# Substitutions in a minibinder against a DUF86 protein

The target was a DUF86 domain-containing protein from the Bacteroidota/Chlorobiota group, possibly one domain of a longer chain. Its binding site was mostly helical, with a few loop residues, and mixed nonpolar side chains and glycines with polar and charged groups.

Target sequence: MLERLFKLETNIGELEKFQQKYQIDDLKNDLQVQWILRYGLFESIQIVIDISCHLAAKYNLGNAQTYSDCISLLKKEKYLSGEISERLLGMIGLRNILIHEYVAVDIGMLFGLLNHLDDFRQFASEIKDVV

Starting minibinder, 75 residues: MSQEDREMEAFLRAPAGRIIRRAFRRYRGGPLTDAEVREVEREFRAAGLTFSPELILLNMILIKRYLRRRARRRR

This is the structural model for those sequences.
């Protein structure tokens, strides 16, 4: 499980480098650049899900039938703060957008999410001692 | 029901999802309007929800799409 935390930190760093290297016009003109953004965000959200569901099972916090249940169980049992839990629940929906390329989503809105990468860091900080 | 649908139903029961769904019930549909977005942003602030504007908009798009799909299945 610590390996997945290292991967998440690596992904956040790569997304920060991406944000510094590209502007929104670069994304609009280059499909390969859009793929990097989409996959970087997707993988980061998936790691949060994987860690969350692993922890819910490890500590026997309850039955999780959805990825959202995993986050909610961690919130209920005080492994995650309420504020970050709510934002992470909103990000699980984005995972579905990111895996369906046929869904028309403004790439600028996805690029704007890079201003909020601290949500992933906050998650890692809150659960690092229990992984 | 698909995994994606179960995820969306779970979110609709959370505070953020309830606010967004309530805004859509007040408006008759169509594209997202500035009024809908401003109302949701205001209610998020009042509820202490600290979503970024981008996260709010993306979730509103997702929920509107999901509710349309759900309505078609109930025909």
């Amino acid at each position: 499980m610590l390996e997945r935390l290292f991967k998440l930190e690596t992904n956040i760093g790569e997304l920060e480098k991406f944000q510094q290297k590209y502007q929104i016009d670069d994304l609009k003109n280059d499909l390969q650049v859009q793929w990097i953004l989409r996959y970087g965000l997707f993988e980061s959200i998936q790691i949060v899900i994987d860690i969350s569901c692993h922890l819910a099972a490890k500590y026997n916090l309850g039955n999780a039938q959805t990825y959202s249940d995993c986050i909610s169980l961690l919130k209920k049992e005080k492994y995650l703060s309420g504020e970050i839990s709510e934002r992470l629940l909103g990000m699980i929906g984005l995972r579905n957008i990111l895996i369906h390329e046929y869904v028309a989503v403004d790439i600028g809105m996805l690029f704007g999410l890079l201003n909020h990468l601290d949500d992933f860091r906050q998650f890692a900080s809150e659960i690092k001692d229990v992984v | 029901m698909s995994q994606e649908d179960r995820e969306m139903e779970a979110f609709l029961r959370a505070p953020a999802g309830r606010i967004i769904r309530r805004a859509f019930r007040r408006y008759r549909g169509g594209p997202l309007t500035d009024a809908e977005v401003r109302e949701v942003e205001r209610e998020f602030r009042a509820a202490g929800l600290t979503f970024s504007p981008e996260l709010i908009l993306l979730n509103m798009i997702l929920i509107k799409r999901y509710l349309r799909r759900r309505a078609r299945r109930r025909r």

All structures and binding effects described here, however plausible, were computed and not measured. Each mutant was made from and compared with the parent, the best design up to that point. Substitutions always refer to the binder.

## 1. E4→K

The predicted affinity of the E4→K mutant was far lower than the parent's. In helix 1, E4 had packed against target N96 and hydrogen-bonded to target H100. With lysine, no reliable complex was obtained. A positive charge may have suited the histidine's surroundings poorly, but the cause remained uncertain.

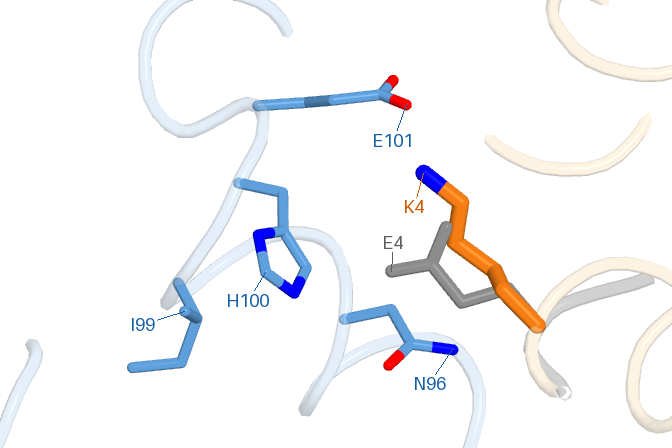
E4→K near target N96, H100 and E101, with the old side chain gray, the new one orange and target residues blue. Only one of the repeated predictions is pictured each time, with dashes for its possible hydrogen bonds; only those that persist from model to model count as bonds in the text.

## 2. S52→F and L62→G

Once S52→F and L62→G were introduced, the design was predicted to bind more tightly. Loop residue S52 had touched only target H116, whereas phenylalanine also reached R87, M91 and L113. In helix 4, L62 had rested on target G93 and I97, and glycine merely grazed I97. Binder F51 and L55 gained contact with target G90, while P15 left target E86. Either added nonpolar contact or relief of crowding could have helped. This mutant became the parent.

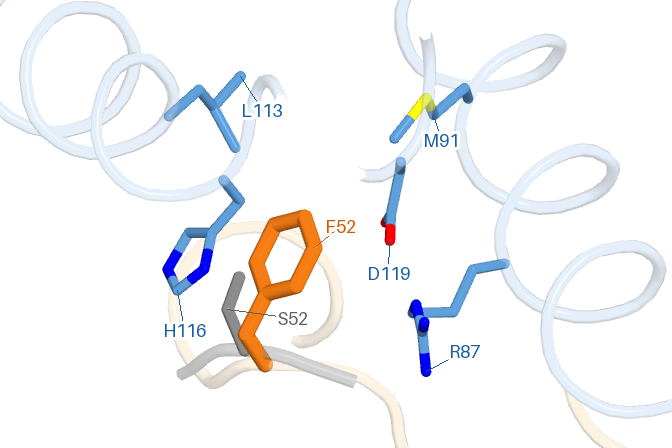
S52→F with target R87, M91, L113, H116 and D119.

## 3. F52→L and E54→F

Given F52→L and E54→F, the binder was expected to bind far worse. F52 had covered target R87, M91, L113 and H116, and E54 in helix 4 had lain against target G112 and L113. The mutant had no dependable placement. A rigid ring may have fitted poorly at position 54, but the two effects could not be separated.

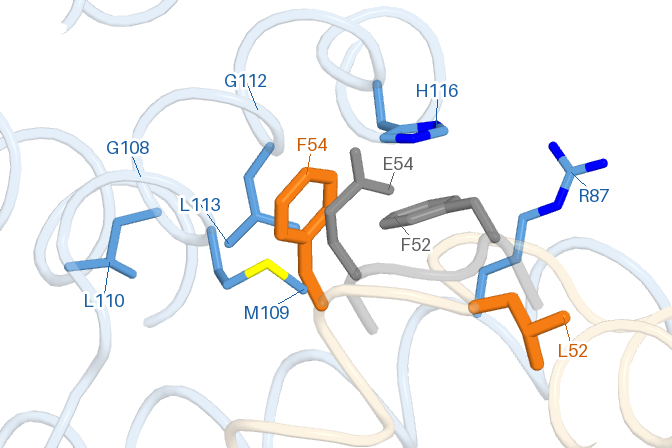
E54→F and F52→L with target R87, M109, G112, L113 and H116.

## 4. R6→F and P15→N

R6→F and P15→N, placed in the parent, shifted predicted binding very unfavorably. R6 in helix 1 had only brushed target T66, and P15 in helix 2 had no persistent target contact, yet the mutant gave no credible complex. The contacts did not explain this, though losing the rigid proline may have disturbed the binder's fold.

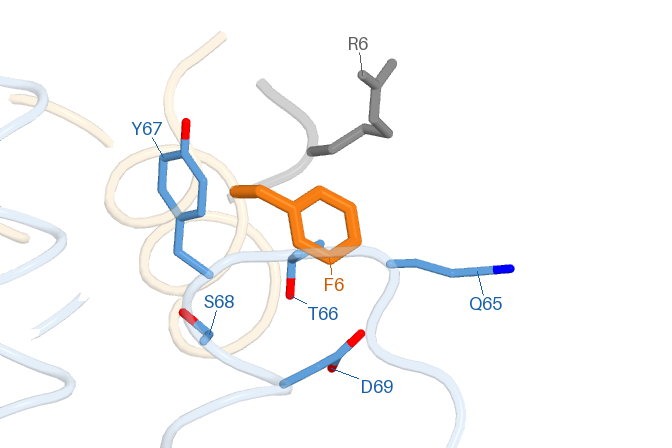
R6→F near target Q65, T66 and S68, with the mutant laid onto the parent's pose.

## 5. L55→A and N59→Q

With L55→A and N59→Q in helix 4, the modelled interaction weakened greatly. L55 had packed against target G90 and M91, whereas alanine only skimmed L94 and L113. Q59 retained the asparagine's hydrogen bond to the target G90 backbone and added contact with L94 and I97. Binder F52 and L58 both lost target L113. The small alanine probably left a nonpolar patch underfilled, although the longer glutamine may also have contributed.

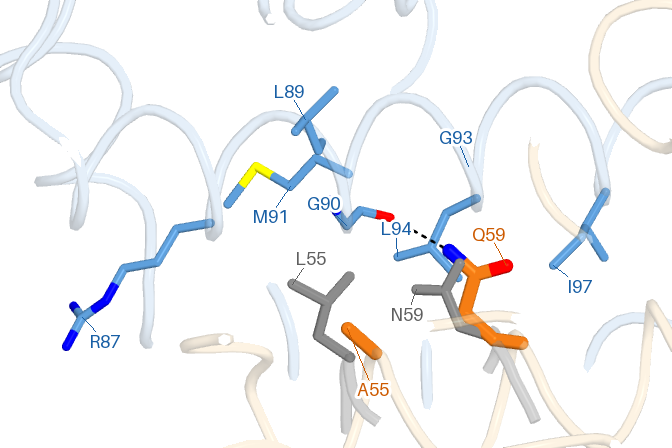
N59→Q and L55→A with target G90, M91, L94 and I97.

## 6. L49→Y and L55→E

Computed binding strength for the L49→Y, L55→E mutant was far below the parent's. Loop residue L49 had rested on target E86, and L55 on target G90 and M91. No trustworthy bound structure emerged. Burying a carboxylate against glycine and methionine would be costly, but a role for the tyrosine could not be excluded.

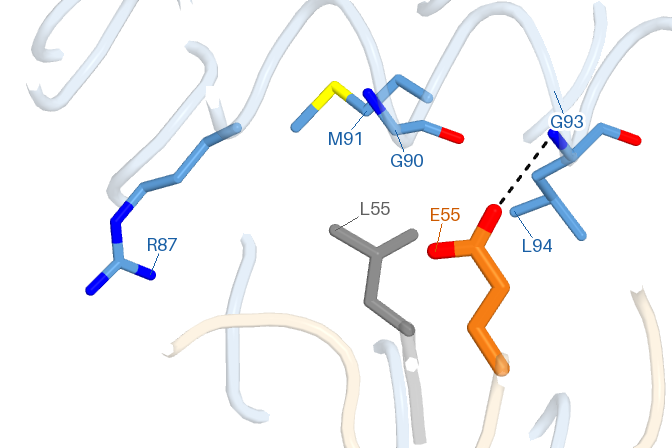
L55→E with target R87, G90, M91 and L94.

## 7. E4→Y

The predicted affinity of the E4→Y mutant was about equal to the parent's. In this parent, E4 packed against target H100, while tyrosine only grazed N96 and H100. Binder E7 gained target N96, and F52 exchanged target M91 and L113 for D119. Glutamate was apparently dispensable here, suggesting that the lysine result reflected the added positive charge more than a lost contact. The parent was kept.

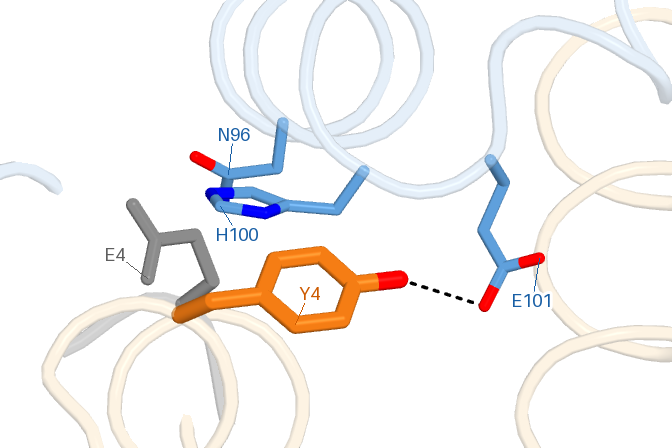
E4→Y with target N96, H100 and E101.

## 8. L58→D

Once L58→D was introduced, the design became a far weaker binder in the predictions. From helix 4, L58 had sat among target L94, M109, L110 and L113. The aspartate mutant could not be placed with confidence. Its short, charged side chain would probably neither fill this hydrophobic patch nor find partners to replace the water it shed.

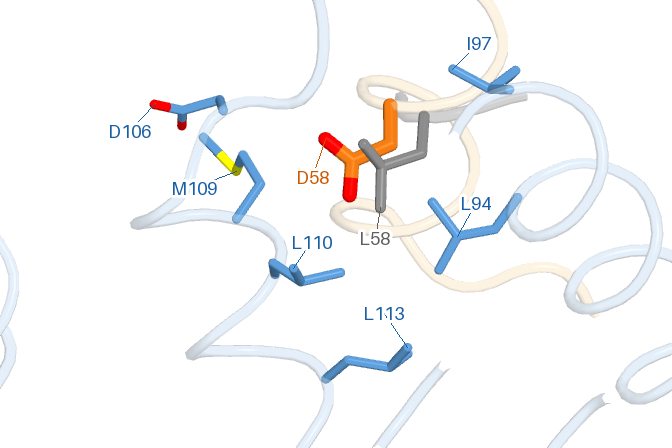
L58→D with target L94, M109, L110 and L113.

## 9. M8→W

Given M8→W, the binder was expected to bind far better. M8 in helix 1 had made no lasting target contact, but tryptophan packed against target G93, N96 and I97. Binder E7 gained target I92 and L58 gained target V105, while I61 lost target M109. The broad indole probably covered surface that methionine had left open, helped by the absence of a side chain on G93. This mutant became the parent.

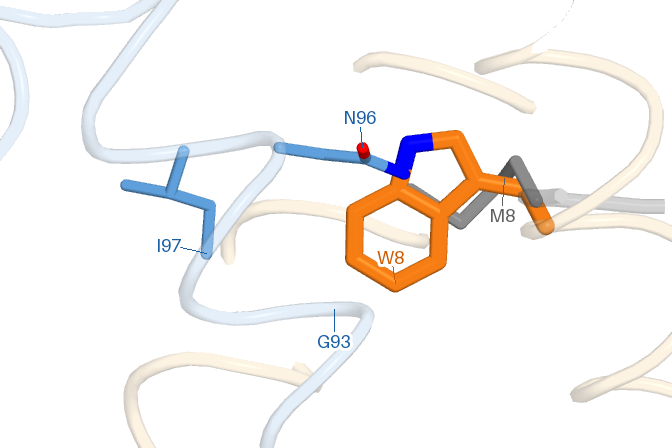
M8→W with target G93, N96 and I97.

## 10. R6→K

R6→K left predicted binding essentially where it was. Arginine and lysine alike made only glancing contact with target T66, as expected for an exchange that conserved charge at the interface edge. The parent was retained.

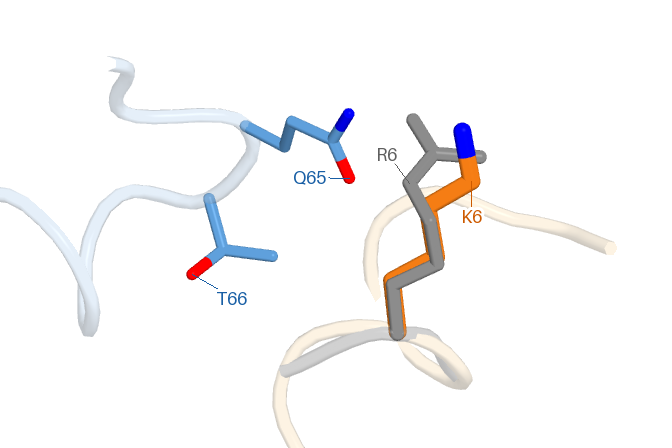
R6→K with target Q65 and T66.

## 11. F51→Y and L57→Q

With F51→Y and L57→Q, the modelled interaction strengthened. Loop residue F51 had touched target E86, R87 and G90, whereas tyrosine kept only R87. In helix 4, Q57 lay against target M109 as leucine had. New hydrogen bonds joined the binder A16 backbone to target E86 and binder E54 to target H116, although T50 lost contacts with target E83 and R87, and W8 with target N96. The gain may have come from this rearrangement and could not be assigned to either substitution. This mutant became the parent.

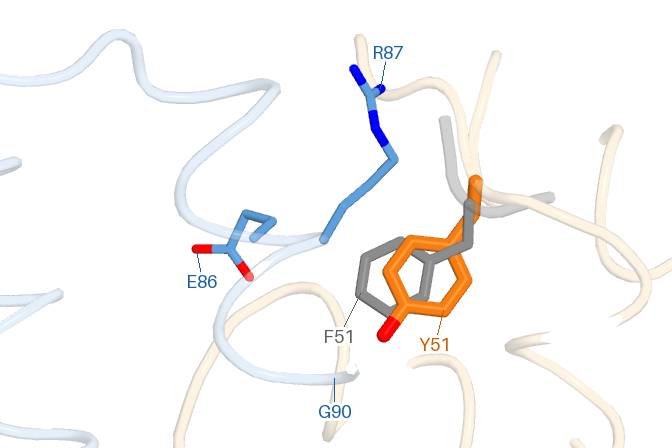
F51→Y with target E86, R87 and G90.

## 12. F11→L and F52→I

Predicted binding strength for the F11→L, F52→I mutant fell far below the parent's. F11 in helix 1 had packed against target L89 and G90, but leucine held no stable contact. I52 kept target R87 and H116 while losing M91 and D119. Binder P15 and A16 also detached from target E86. Losing the ring at position 11 may have loosened that region, though its effect was not isolated.

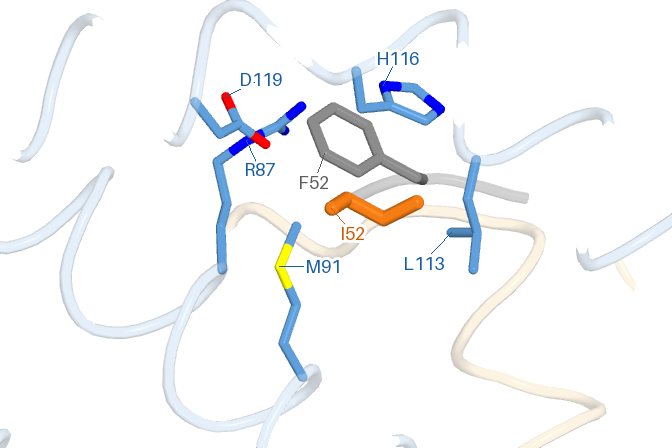
F52→I with target R87, M91, H116 and D119.

## 13. F52→S and I61→V

The F52→S, I61→V mutant had roughly the parent's predicted affinity. Of the phenylalanine's target partners, R87, M91, H116 and D119, serine kept only H116. Position 61 in helix 4 stayed marginal, brushing target A104 with either side chain. Binder Y51 gained hydrogen bonds to the backbone of target E86 and G90, possibly compensating. A ring at position 52 thus appeared unnecessary in this background, which cautioned against attributing earlier outcomes to that position alone. The parent was unchanged.

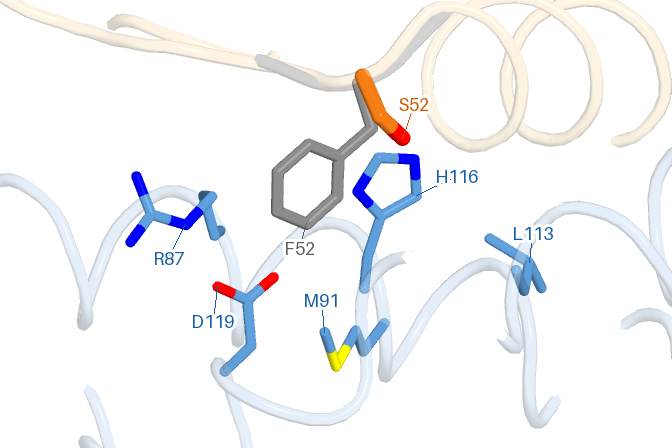
F52→S with target R87, M91, H116 and D119.

## 14. L55→A

Once L55→A was introduced alone, the design was predicted to bind more weakly. Leucine had packed against target R87, G90 and M91, whereas alanine only grazed L113. Binder Y51 again bonded to the backbone of target E86 and G90, and F52 lost target D119. The result supported the inference that position 55 needed nonpolar bulk.

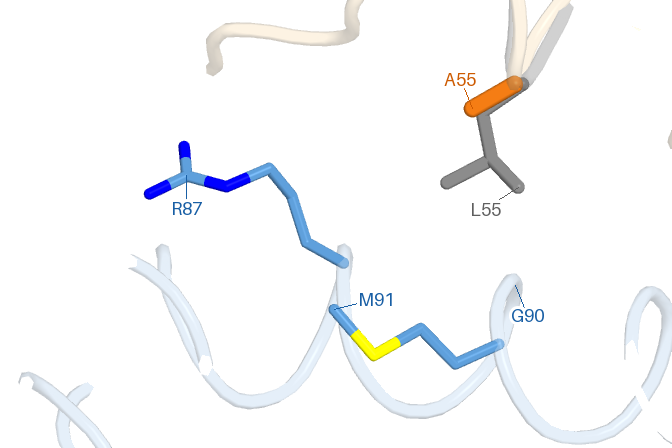
L55→A with target R87, G90 and M91.

## 15. E41→Q

Given E41→Q, the binder was expected to bind much as before. Neither side chain at this helix 3 position engaged the target, so the charge probably mattered little. Binder W8 lost contact with target I97 without evident cost. The parent was kept.

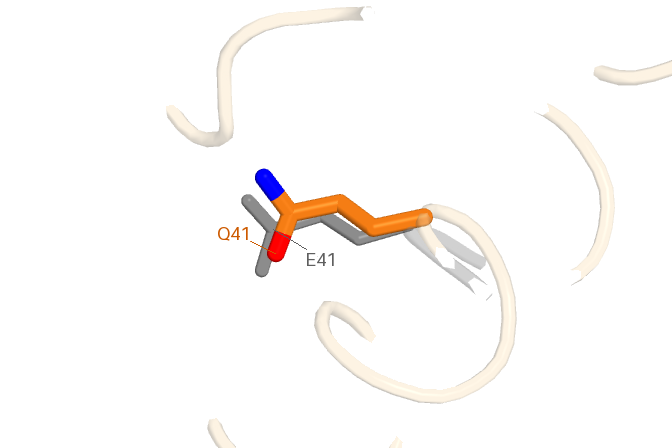
E41→Q, with no target residue close enough to be drawn.

## 16. E4→Q and L55→S

E4→Q and L55→S together shifted computed binding sharply for the worse. Q4 still touched target N96 and H100 but lacked the glutamate's hydrogen bond to H100. S55 gave up target R87, G90 and M91 and scarcely reached L113, while binder L58 traded target L110 for V105. Because position 4 had tolerated tyrosine and position 55 had suffered from alanine, the small, polar serine was the likelier cause.

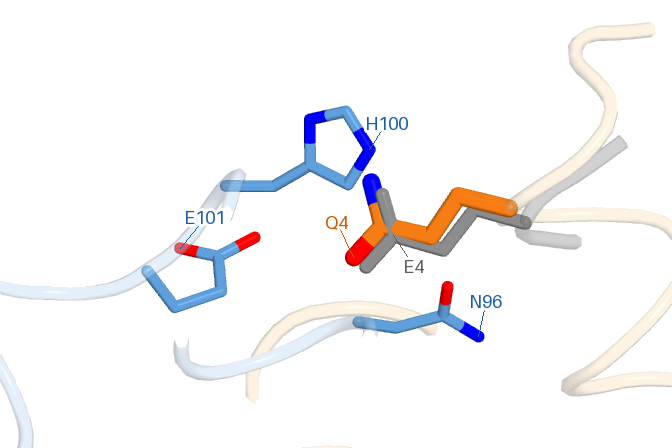
E4→Q with target N96, H100 and E101.

## 17. E7→L and E54→N

With E7→L and E54→N, the predicted interaction weakened greatly. E7 in helix 1 had packed against target T66, Y67 and I92, and hydrogen-bonded to the Y67 and S68 backbone and the S68 side chain. Leucine touched S68 and I92 but could form none of these bonds. N54 kept target M109 while losing G112, L113 and the hydrogen bond to H116. Both substitutions removed polar anchors, and either could have driven the loss.

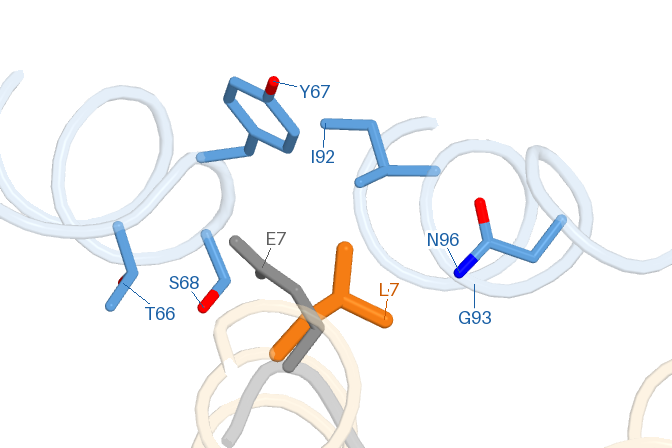
E7→L with target T66, Y67, S68 and I92.

## 18. E7→Y and R65→K

Modelled binding strength for the E7→Y, R65→K mutant was far lower than the parent's. Tyrosine left target T66, Y67 and S68, packing instead against L89, I92 and G93 and hydrogen-bonding to the L89 and G93 backbone. In helix 4, K65 touched target E101, where arginine had touched V103. Binder F11 lost target L89, and L55 lost target G90. The ring may have displaced these neighbors while forfeiting the glutamate's bonds, although the lysine was not tested alone.

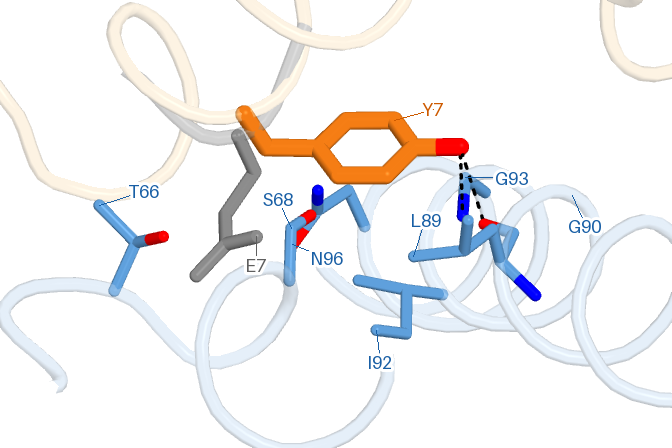
E7→Y with target S68, L89, I92 and G93.

## The best design

The best design was mutant 11, which carried M8→W, F51→Y, S52→F, L57→Q and L62→G. It was predicted to bind far better than the starting design, and its interface was modelled with confidence.

Final sequence: MSQEDREWEAFLRAPAGRIIRRAFRRYRGGPLTDAEVREVEREFRAAGLTYFPELIQLNMIGIKRYLRRRARRRR

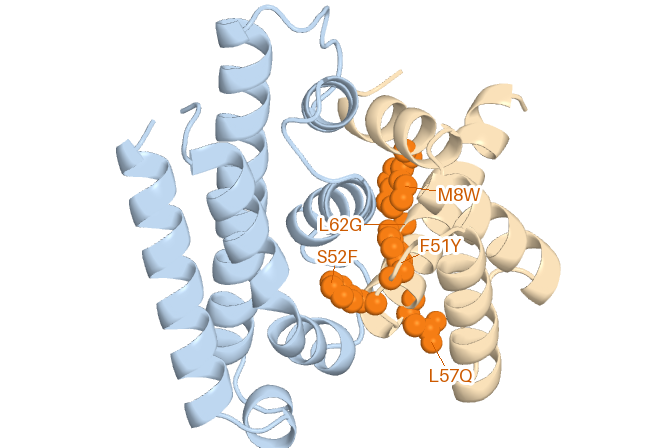
The final complex, with the target pale blue, the binder pale orange and side chains that differ from the start as orange spheres.

## What the predictions favored for this target

The predictions favored nonpolar side chains across the target's helical face. Single substitutions supported tryptophan at binder position 8 over target G93 and I97, leucine at 55 against target G90 and M91, and leucine at 58 among target L94, M109, L110 and L113. Paired substitutions suggested, less firmly, keeping F11 on target L89 and G90.

Polar anchors accompanied this packing. Binder E7 bonded to target Y67 and S68, E54 to target H116, and N59 to the target G90 backbone, although none was varied alone. Y51, F52, Q57 and G62 arrived in favorable pairs, but F52 appeared replaceable by serine. Binder positions 4, 6 and 41 accepted tyrosine, lysine and glutamine, respectively.

The predictions disfavored lysine at binder position 4, aspartate at 58, and small or polar residues at 55. Every mutant that replaced E7 or E54 was also predicted to bind far worse, so both glutamates were best retained.